# Designing a minibinder against phosphoglucosamine mutase

Target, bacterial phosphoglucosamine mutase: MVVKEGATLGVAVDPDVDRLALINEDGNPFGEEYTLVAVADYVLSNKKGPTVSNLSSSRALRDVTEAAGQSYYASAVGEVNVVAEMKRVGAVIGGEGNGGVIVPDLHYGRDALIGIALFLSLLASSKTTASQLKKRYPKYEMAKKRIDLSAGLDVDEILEKIKDRYFQEKITDIDGVKIEFEQERKWVHLRKSNTEPIIRIYAEAPEKEIAELIADQIINDIKTI

Starting binder: MYVVLKFESEKQAEVFARFISSYFDAEYYQKGNEIKFLFSREAIDFVKKIVSYDKSIKILEER

The predicted pose of the binder on its target:
Amino acid sequence: MVVKEGATLGVAVDPDVDRLALINEDGNPFGEEYTLVAVADYVLSNKKGPTVSNLSSSRALRDVTEAAGQSYYASAVGEVNVVAEMKRVGAVIGGEGNGGVIVPDLHYGRDALIGIALFLSLLASSKTTASQLKKRYPKYEMAKKRIDLSAGLDVDEILEKIKDRYFQEKITDIDGVKIEFEQERKWVHLRKSNTEPIIRIYAEAPEKEIAELIADQIINDIKTI
Amino acid sequence: MYVVLKFESEKQAEVFARFISSYFDAEYYQKGNEIKFLFSREAIDFVKKIVSYDKSIKILEER
């Protein structure tokens, strides 16, 4: 369902009203990875506390959280895992980079309507357009790739060998393997698909070309292991 | 049944009301930075929940 509000903002929600997609006044997408970031910016201005997103979500939430003097935590992929981590750390907001927003004081679950309402309040108080507002947040680009598993490939063995190869980087392995190249503000996250014989490879960096290069490097490493 | 809301600006009120009306098919009237939502229990319940959290919006009246 898509709702347009004149020249100010376009709003699209999925049928279950769990995910939110925003369209700027200029017709360009706000970006699903940034919906949570913007709502978190507003929430943190009103209530201090930790934030949570899954391991495949944009680093921008971490940046905004730390700029507000608060702690960011990452969870395994999936709403249940995000909520569990939010409860563990007492998060004031959490979600996933697909437009899912969770504000515990209102509802412990993804709620696109809550996300929309808080984003509108942010937009009004900022006295800017949606496209101008987005420029306030750290700019990152994502590359999303996959590698098909052939018969005989052991995903767990592949993940362990990738961890060994990148042992000097920051590694998180609670859900597949996430490698963070902290000084360069880039990361790659590898995880097995639950439904297909593939490994999903998500990468993020300040520039699209860099995100593509990291994803391709990981794919090459997997093929040579 | 209705609820009257006060926003910090007329623009905030306008965008919020249009969103709620469009999503819930809810009737409303706007006067400056105030919105009166009418007849839709779903819309009224939702806006009350938001107001309980978001200090930029206040309830002036409800029935």
């Amino acid at each position: 369902m898509v709702v347009k509000e004149g020249a100010t903002l376009g709003v699209a929600v999925d049928p279950d009203v769990d995910r939110l997609a925003l369209i700027n006044e200029d017709g360009n997408p706000f970006g699903e990875e940034y919906t949570l970031v913007a709502v978190a910016d507003y929430v943190l201005s009103n209530k201090k506390g930790p934030t949570v997103s899954n391991l495949s979500s944009s680093r921008a939430l971490r940046d905004v959280t730390e700029a507000a003097g608060q702690s960011y935590y990452a969870s395994a992929v999936g709403e249940v895992n995000v909520v569990a981590e939010m409860k563990r750390v007492g998060a004031v907001i959490g979600g996933e980079g697909n437009g899912g927003v969770i504000v515990p004081d209102l509802h412990y679950g993804r709620d696109a309507l809550i996300g929309i309402a808080l984003f509108l309040s942010l937009l009004a108080s900022s006295k800017t357009t949606a496209s101008q507002l987005k420029k306030r947040y750290p700019k990152y680009e994502m590359a999303k790739k996959r590698i098909d598993l052939s018969a005989g490939l052991d995903v767990d063995e592949i993940l362990e060998k990738i961890k060994d190869r990148y042992f000097q980087e920051k590694i998180t392995d609670i859900d597949g393997v996430k490698i963070e190249f902290e000084q360069e503000r880039k990361w790659v996250h590898l995880r097995k698909s639950n439904t297909e014989p593939i490994i999903r490879i998500y990468a993020e960096a300040p520039e699209k070309e860099i995100a593509e290069l990291i994803a391709d490097q990981i794919i090459n490493d997997i093929k040579t292991i | 049944m209705y609820v009257v809301l006060k926003f910090e600006s007329e623009k905030q009120a306008e965008v919020f009301a249009r969103f709620i009306s469009s999503y819930f098919d809810a009737e409303y009237y706007q006067k400056g930075n105030e919105i009166k939502f009418l007849f839709s229990r779903e819309a009224i319940d939702f806006v009350k929940k938001i107001v309980s959290y978001d200090k930029s919006i206040k309830i002036l009246e409800e029935r």

All structures and outcomes described here were computed, and none was measured.

## The two binder helices

The predicted grip of the R18F+F46T+K49M variant on the target loosened relative to the start. On helix 2, binder F46 had rested against target L113 and A117, and binder K49 against target L106, while R18 on helix 1 had only grazed target E5 and G6. The variant could not be placed reliably, so the loss of the F46 ring was just one possible cause.

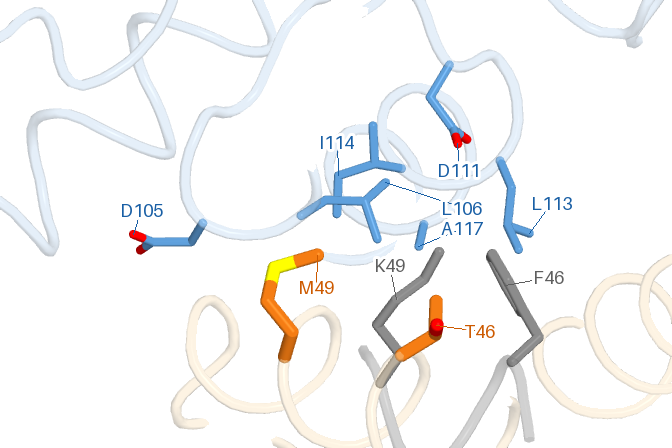
K49M and F46T near target L106, L113 and A117, with old side chains gray, new ones orange and target residues blue. Throughout, dashed lines are the polar contacts of just the one model drawn; the text counts only contacts that most of the models share.

With Y23A+F46I+Y53W installed, the design was predicted to be an inferior binder. Binder Y23 on helix 1 had covered target M1, V17 and L113, and Y53 on helix 2 had sat among target V43, V103, D105, L106 and L118. No dependable pose emerged. Removing the rings at 23 and 46 may have cost nonpolar contact, or tryptophan may have fitted poorly.

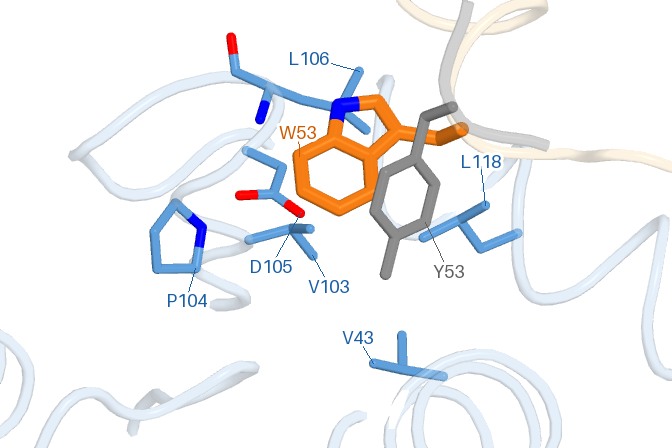
Y53W laid onto the earlier design's pose, near target V43, V103, L106 and L118.

Introduced into the binder, K11L+V15M+I50L gave a greatly improved predicted affinity. On helix 1, binder V15 had touched target T8 and L120, whereas methionine met L120 and A124. On helix 2, leucine at 50 kept target A117 and added I114 and L118. Binder position 11 remained peripheral, and binder Y53 lost some contacts. Fuller nonpolar coverage of the target helix probably helped, though the mutations could not be credited separately here. This variant became the running best.

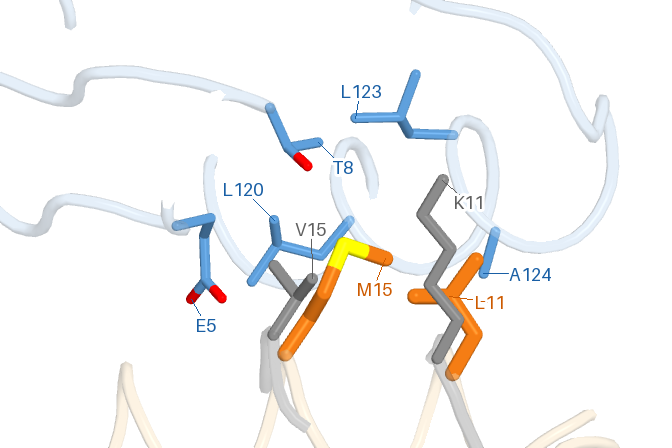
V15M and K11L near target T8, L120 and A124.

## Around target S121

Modeling suggested that, upon D54W, the binder lost much of its affinity. Binder D54, in the loop after helix 2, had hydrogen-bonded to target Y42 and S121 and leaned on Y42 and L118. The variant had no trustworthy pose. A small carboxylate accepts hydrogen bonds well from such hydroxyls, a role the bulky indole presumably could not fill.

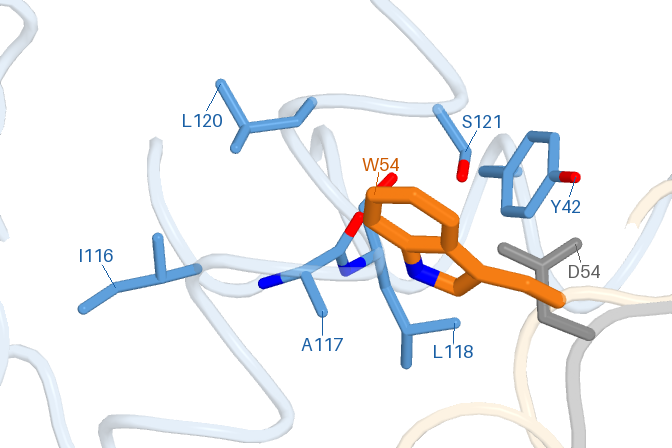
D54W laid onto the earlier design's pose, near target Y42, L118 and S121.

Carrying Q12H, the binder was predicted to bind far better than the running best. Glutamine at this helix 1 position had hydrogen-bonded to target S121 and touched A124. Histidine did both and also settled against S121, suggesting that its flat, polar ring fitted more snugly. Binder M15 gained target L123, while binder K49 lost salt bridges to target D105 and D111. Q12H was carried forward.

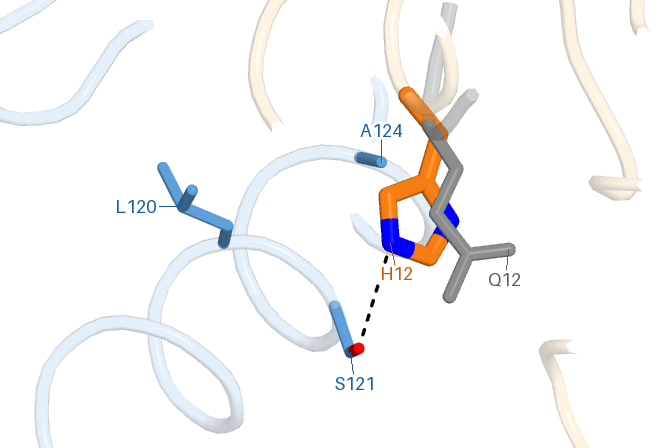
Q12H beside target L120, S121 and A124.

## Helix 1 against the target helix

The modeled grip of the H12Y+F19L+D25Q variant loosened sharply. Binder Y12 touched target L123 and A124 but lacked the hydrogen bond to S121. Binder F19 had spanned target L113, I116, A117 and L120, and leucine kept only L113 and I116. Binder loop position 25 made no lasting contact either way, which pointed to the helix 1 mutations as the likelier causes.

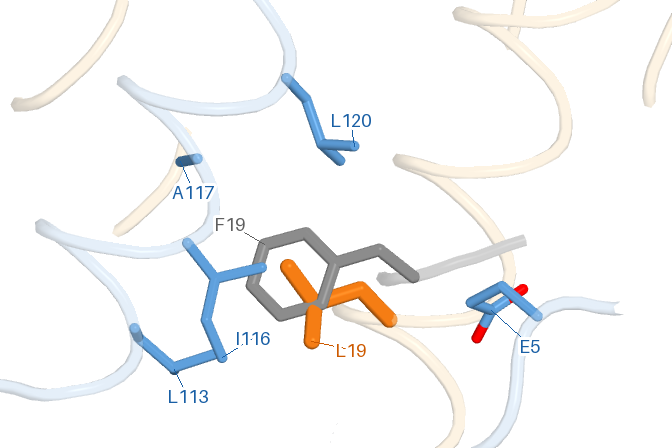
F19L near target L113, I116, A117 and L120.

With H12M+F19Y+K49V installed, the design was computed to be a far inferior binder, and its placement was uncertain. Methionine lacked the polar ring that had bonded to target S121, and tyrosine brought a hydroxyl to a position facing nonpolar side chains. Valine could not reproduce the hydrogen bond from binder K49 to the backbone of target L106. Any of these might have contributed.

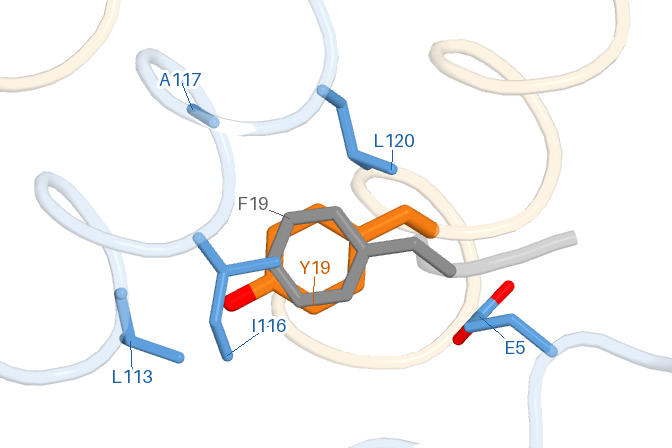
F19Y near target L113, I116, A117 and L120.

The reversion M15V gave a severely compromised predicted affinity. Methionine had stretched across target T8, L120, L123 and A124, whereas valine met only E5 and L120. Binder F19 also lost target A117. This variant isolated position 15, and suggested that a long, flexible side chain reached surface that a short, branched one could not.

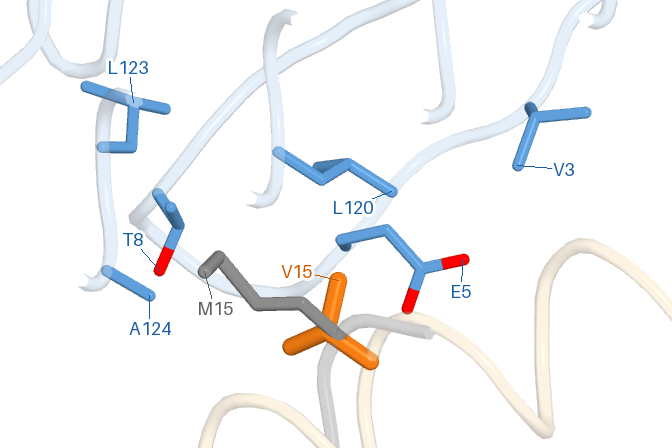
M15V near target E5, L120, L123 and A124.

Modeling suggested that, upon H12Q+F16L+F19I, the binder lost a great deal of affinity. Binder Q12 still bonded to target S121, and binder L16 made firmer contact with target A117 and L120 than phenylalanine had. Binder I19 gained target V3 but gave up L113 and A117. Both that loss and the return to glutamine, already the poorer residue at 12, were plausible causes.

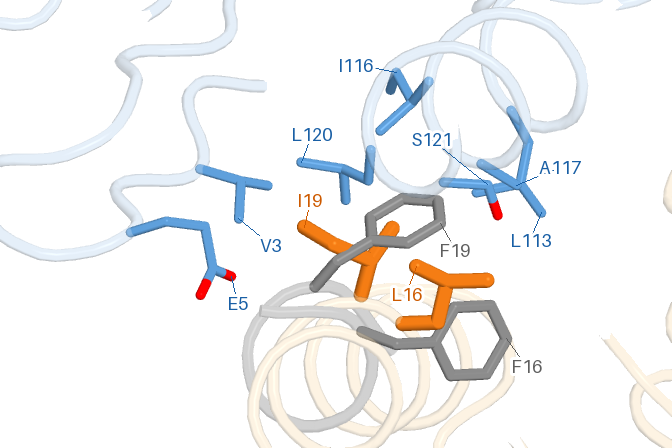
F19I and F16L near target V3, L113, A117 and L120.

## Helix 2, its loop and their neighbors

Carrying H12S+L50M+D54L, the binder was predicted to bind far worse than the running best. Binder H12 and D54 had both hydrogen-bonded to target S121, and binder L50 had lain against target A117. No reliable complex was obtained, but disruption of that polar network seemed likely, since serine is short and a leucine side chain cannot hydrogen-bond.

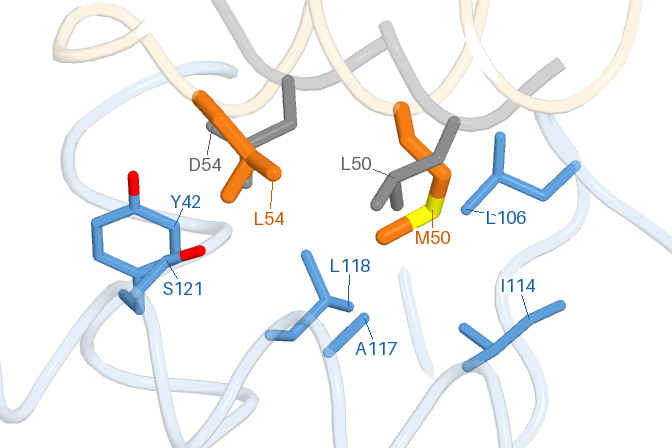
D54L and L50M near target Y42, A117, L118 and S121.

The computed grip of the F16Y+F24Y+S56L variant loosened. In the binder loop, S56 had hydrogen-bonded to target Y42, and leucine instead lay against target S121 and S125. The new helix 1 tyrosines, 16 and 24, firmed up faint contacts with target A117 and L113 respectively, but binder M15 lost target L123 and A124. The added contacts apparently did not repay the losses.

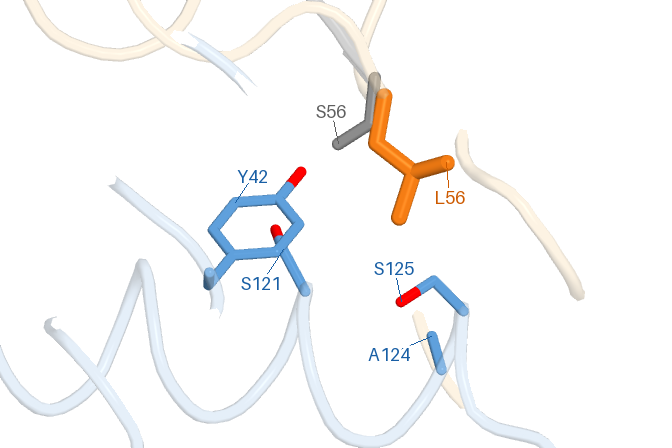
S56L near target Y42, S121 and S125.

With E14T+F19L+F46S installed, the design was expected to be an inferior binder. Binder T14 on helix 1 only brushed target E5, and leucine at 19 this time kept the neighbors of the phenylalanine. Binder F46 had covered target L113, I114 and A117, and the small, polar serine held none of them. Uncovering that patch may have mattered, as may the loss of target L123 and A124 by binder M15.

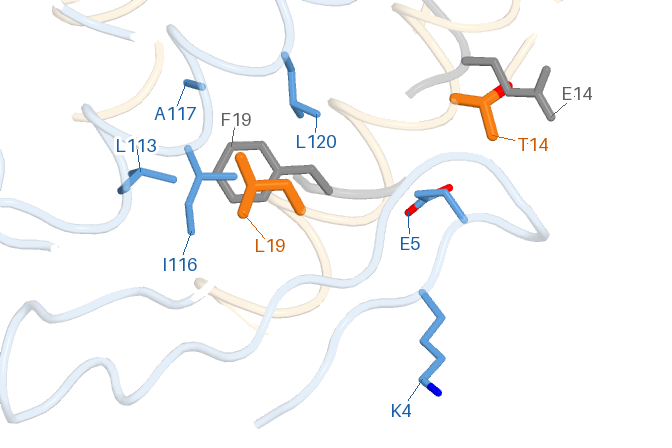
F19L and E14T near target E5, L113, I116 and L120.

Introduced together, L11E+E27K+Y53F gave an improved predicted affinity. Binder positions 11 and 27, the latter in a loop, had no stable target contact before or after. Binder F53 kept target V103, D105, L106 and L118 and added V43 and N46. The backbone of binder K55 gained a hydrogen bond to target N46, and binder L50 reached target L118. Dropping the hydroxyl may have suited this largely nonpolar pocket, though Y53F was not tested alone. The variant became the running best.

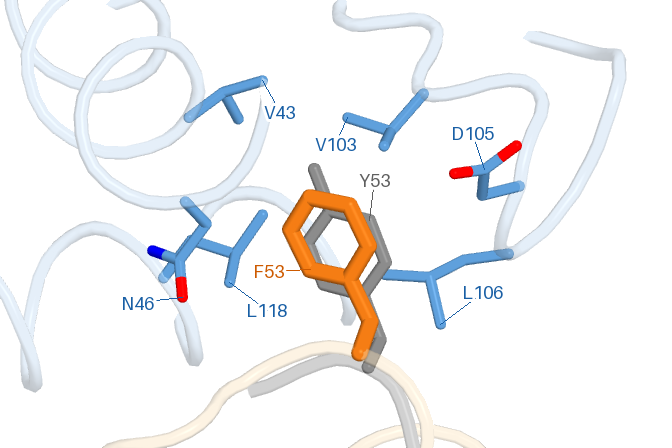
Y53F among target V43, N46, V103, L106 and L118.

## The nonpolar face around target L113 and L120

Modeling suggested that, upon F19L+I35V+S56A, the binder lost much of its affinity. The pose shifted, taking binder residue 19 away from target I116, A117 and L120 and toward L106 and I114. Binder A56 lacked the hydroxyl that had bonded to target Y42, while binder strand position 35 remained out of contact. Losing the ring and the loop hydrogen bond together may have let the binder slide.

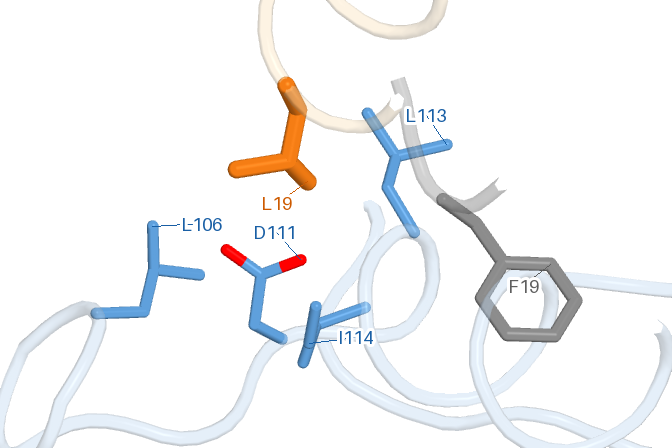
F19L near target L106, L113 and I114, with the old binder laid onto the new pose.

Carrying M15Y+F53R+I57N, the binder was predicted to bind far worse than the running best, and it could not be positioned with confidence. Arginine put a charge where binder F53 had occupied a largely nonpolar pocket, and a rigid ring replaced the methionine that had met target L120 and A124. Either seemed a likelier cause than the loss of binder I57, a loop residue that had merely skimmed target S121.

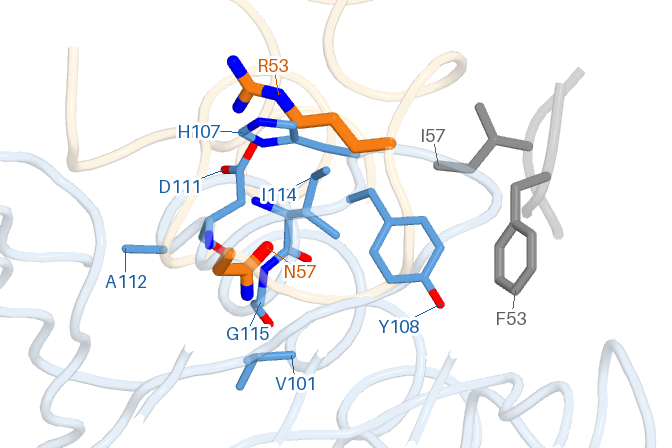
F53R and I57N laid onto the earlier design's pose, with target H107, Y108, D111 and I114.

The predicted grip of the M15R+F24R+I57H variant loosened greatly. Binder R15 hydrogen-bonded to target T8 and kept L120 but lost A124. Binder R24 touched target L113 more firmly than phenylalanine had, and binder position 57 stayed marginal. The pose shifted, and binder H12 lost its bond to target S121. The new charges probably suited this nonpolar face poorly.

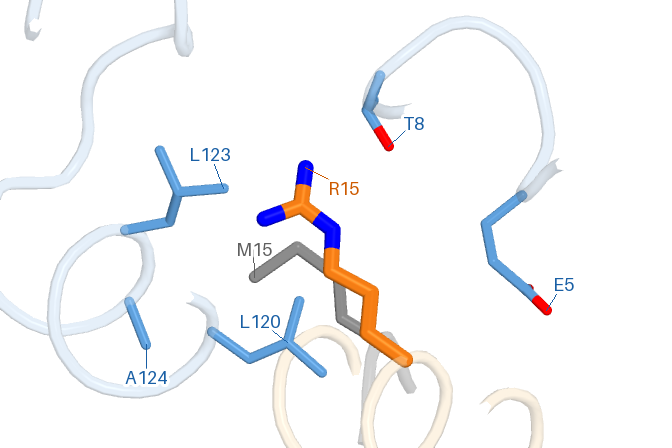
M15R near target T8, L120 and A124.

With F19G installed, the design was modeled as a far inferior binder. Glycine kept the backbone hydrogen bond to target E5 but lost all contact with target L113, I116, A117 and L120. Binder I20 and F24 picked up target L113, evidently without compensating. This single mutation suggested that the value of F19 lay in its side chain, although glycine may also have weakened the helix.

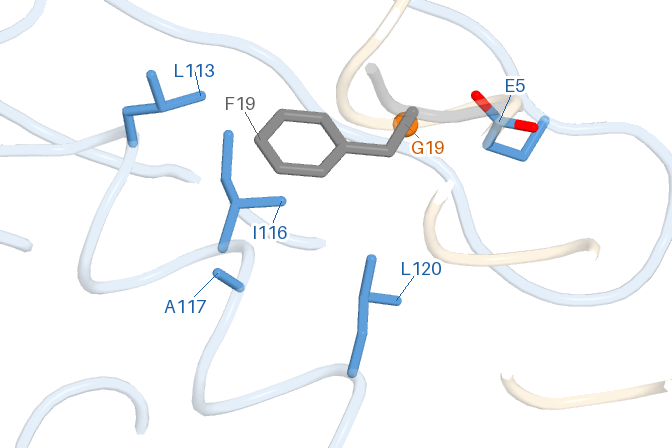
F19G near target E5, L113, I116, A117 and L120.

## The whole interface

The best design overall differed from the start by K11E+Q12H+V15M+E27K+I50L+Y53F. It was predicted to bind far better than the start, and its interface was modeled with confidence.

Final binder: MYVVLKFESEEHAEMFARFISSYFDAKYYQKGNEIKFLFSREAIDFVKKLVSFDKSIKILEER

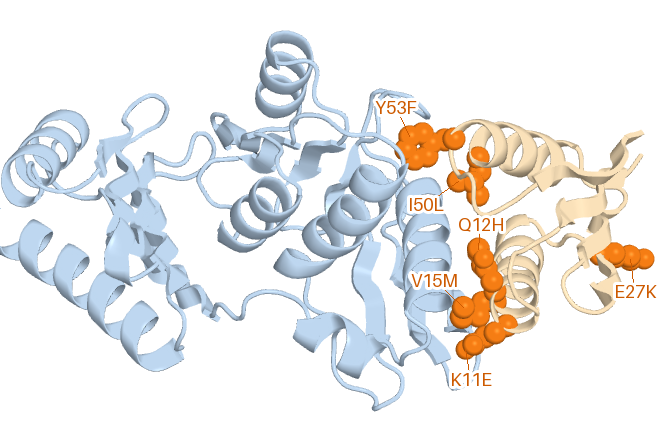
The final complex, with the target pale blue, the binder pale orange and side chains that differ from the start as orange spheres.

The predictions favored broad nonpolar coverage of the target helix from L113 to A124. On the binder, that meant a long, flexible methionine at 15, phenylalanines at 19 and 46, and leucine at 50. Flanking these, binder Y23 covered target M1 and V17, and binder F53 filled the pocket by target V43, V103 and L106. Around target Y42 and S121, the predictions favored compact hydrogen-bonding partners, namely binder H12, D54 and S56. Single mutations supported binder H12, M15, F19 and D54, while the other preferences rested on combined changes.

The binder changes to avoid, by these predictions, were shrinking the side chains at 15, 19 or 46, putting arginine on the nonpolar face, and trading the hydrogen bonds at 12, 54 or 56 for hydrophobic bulk.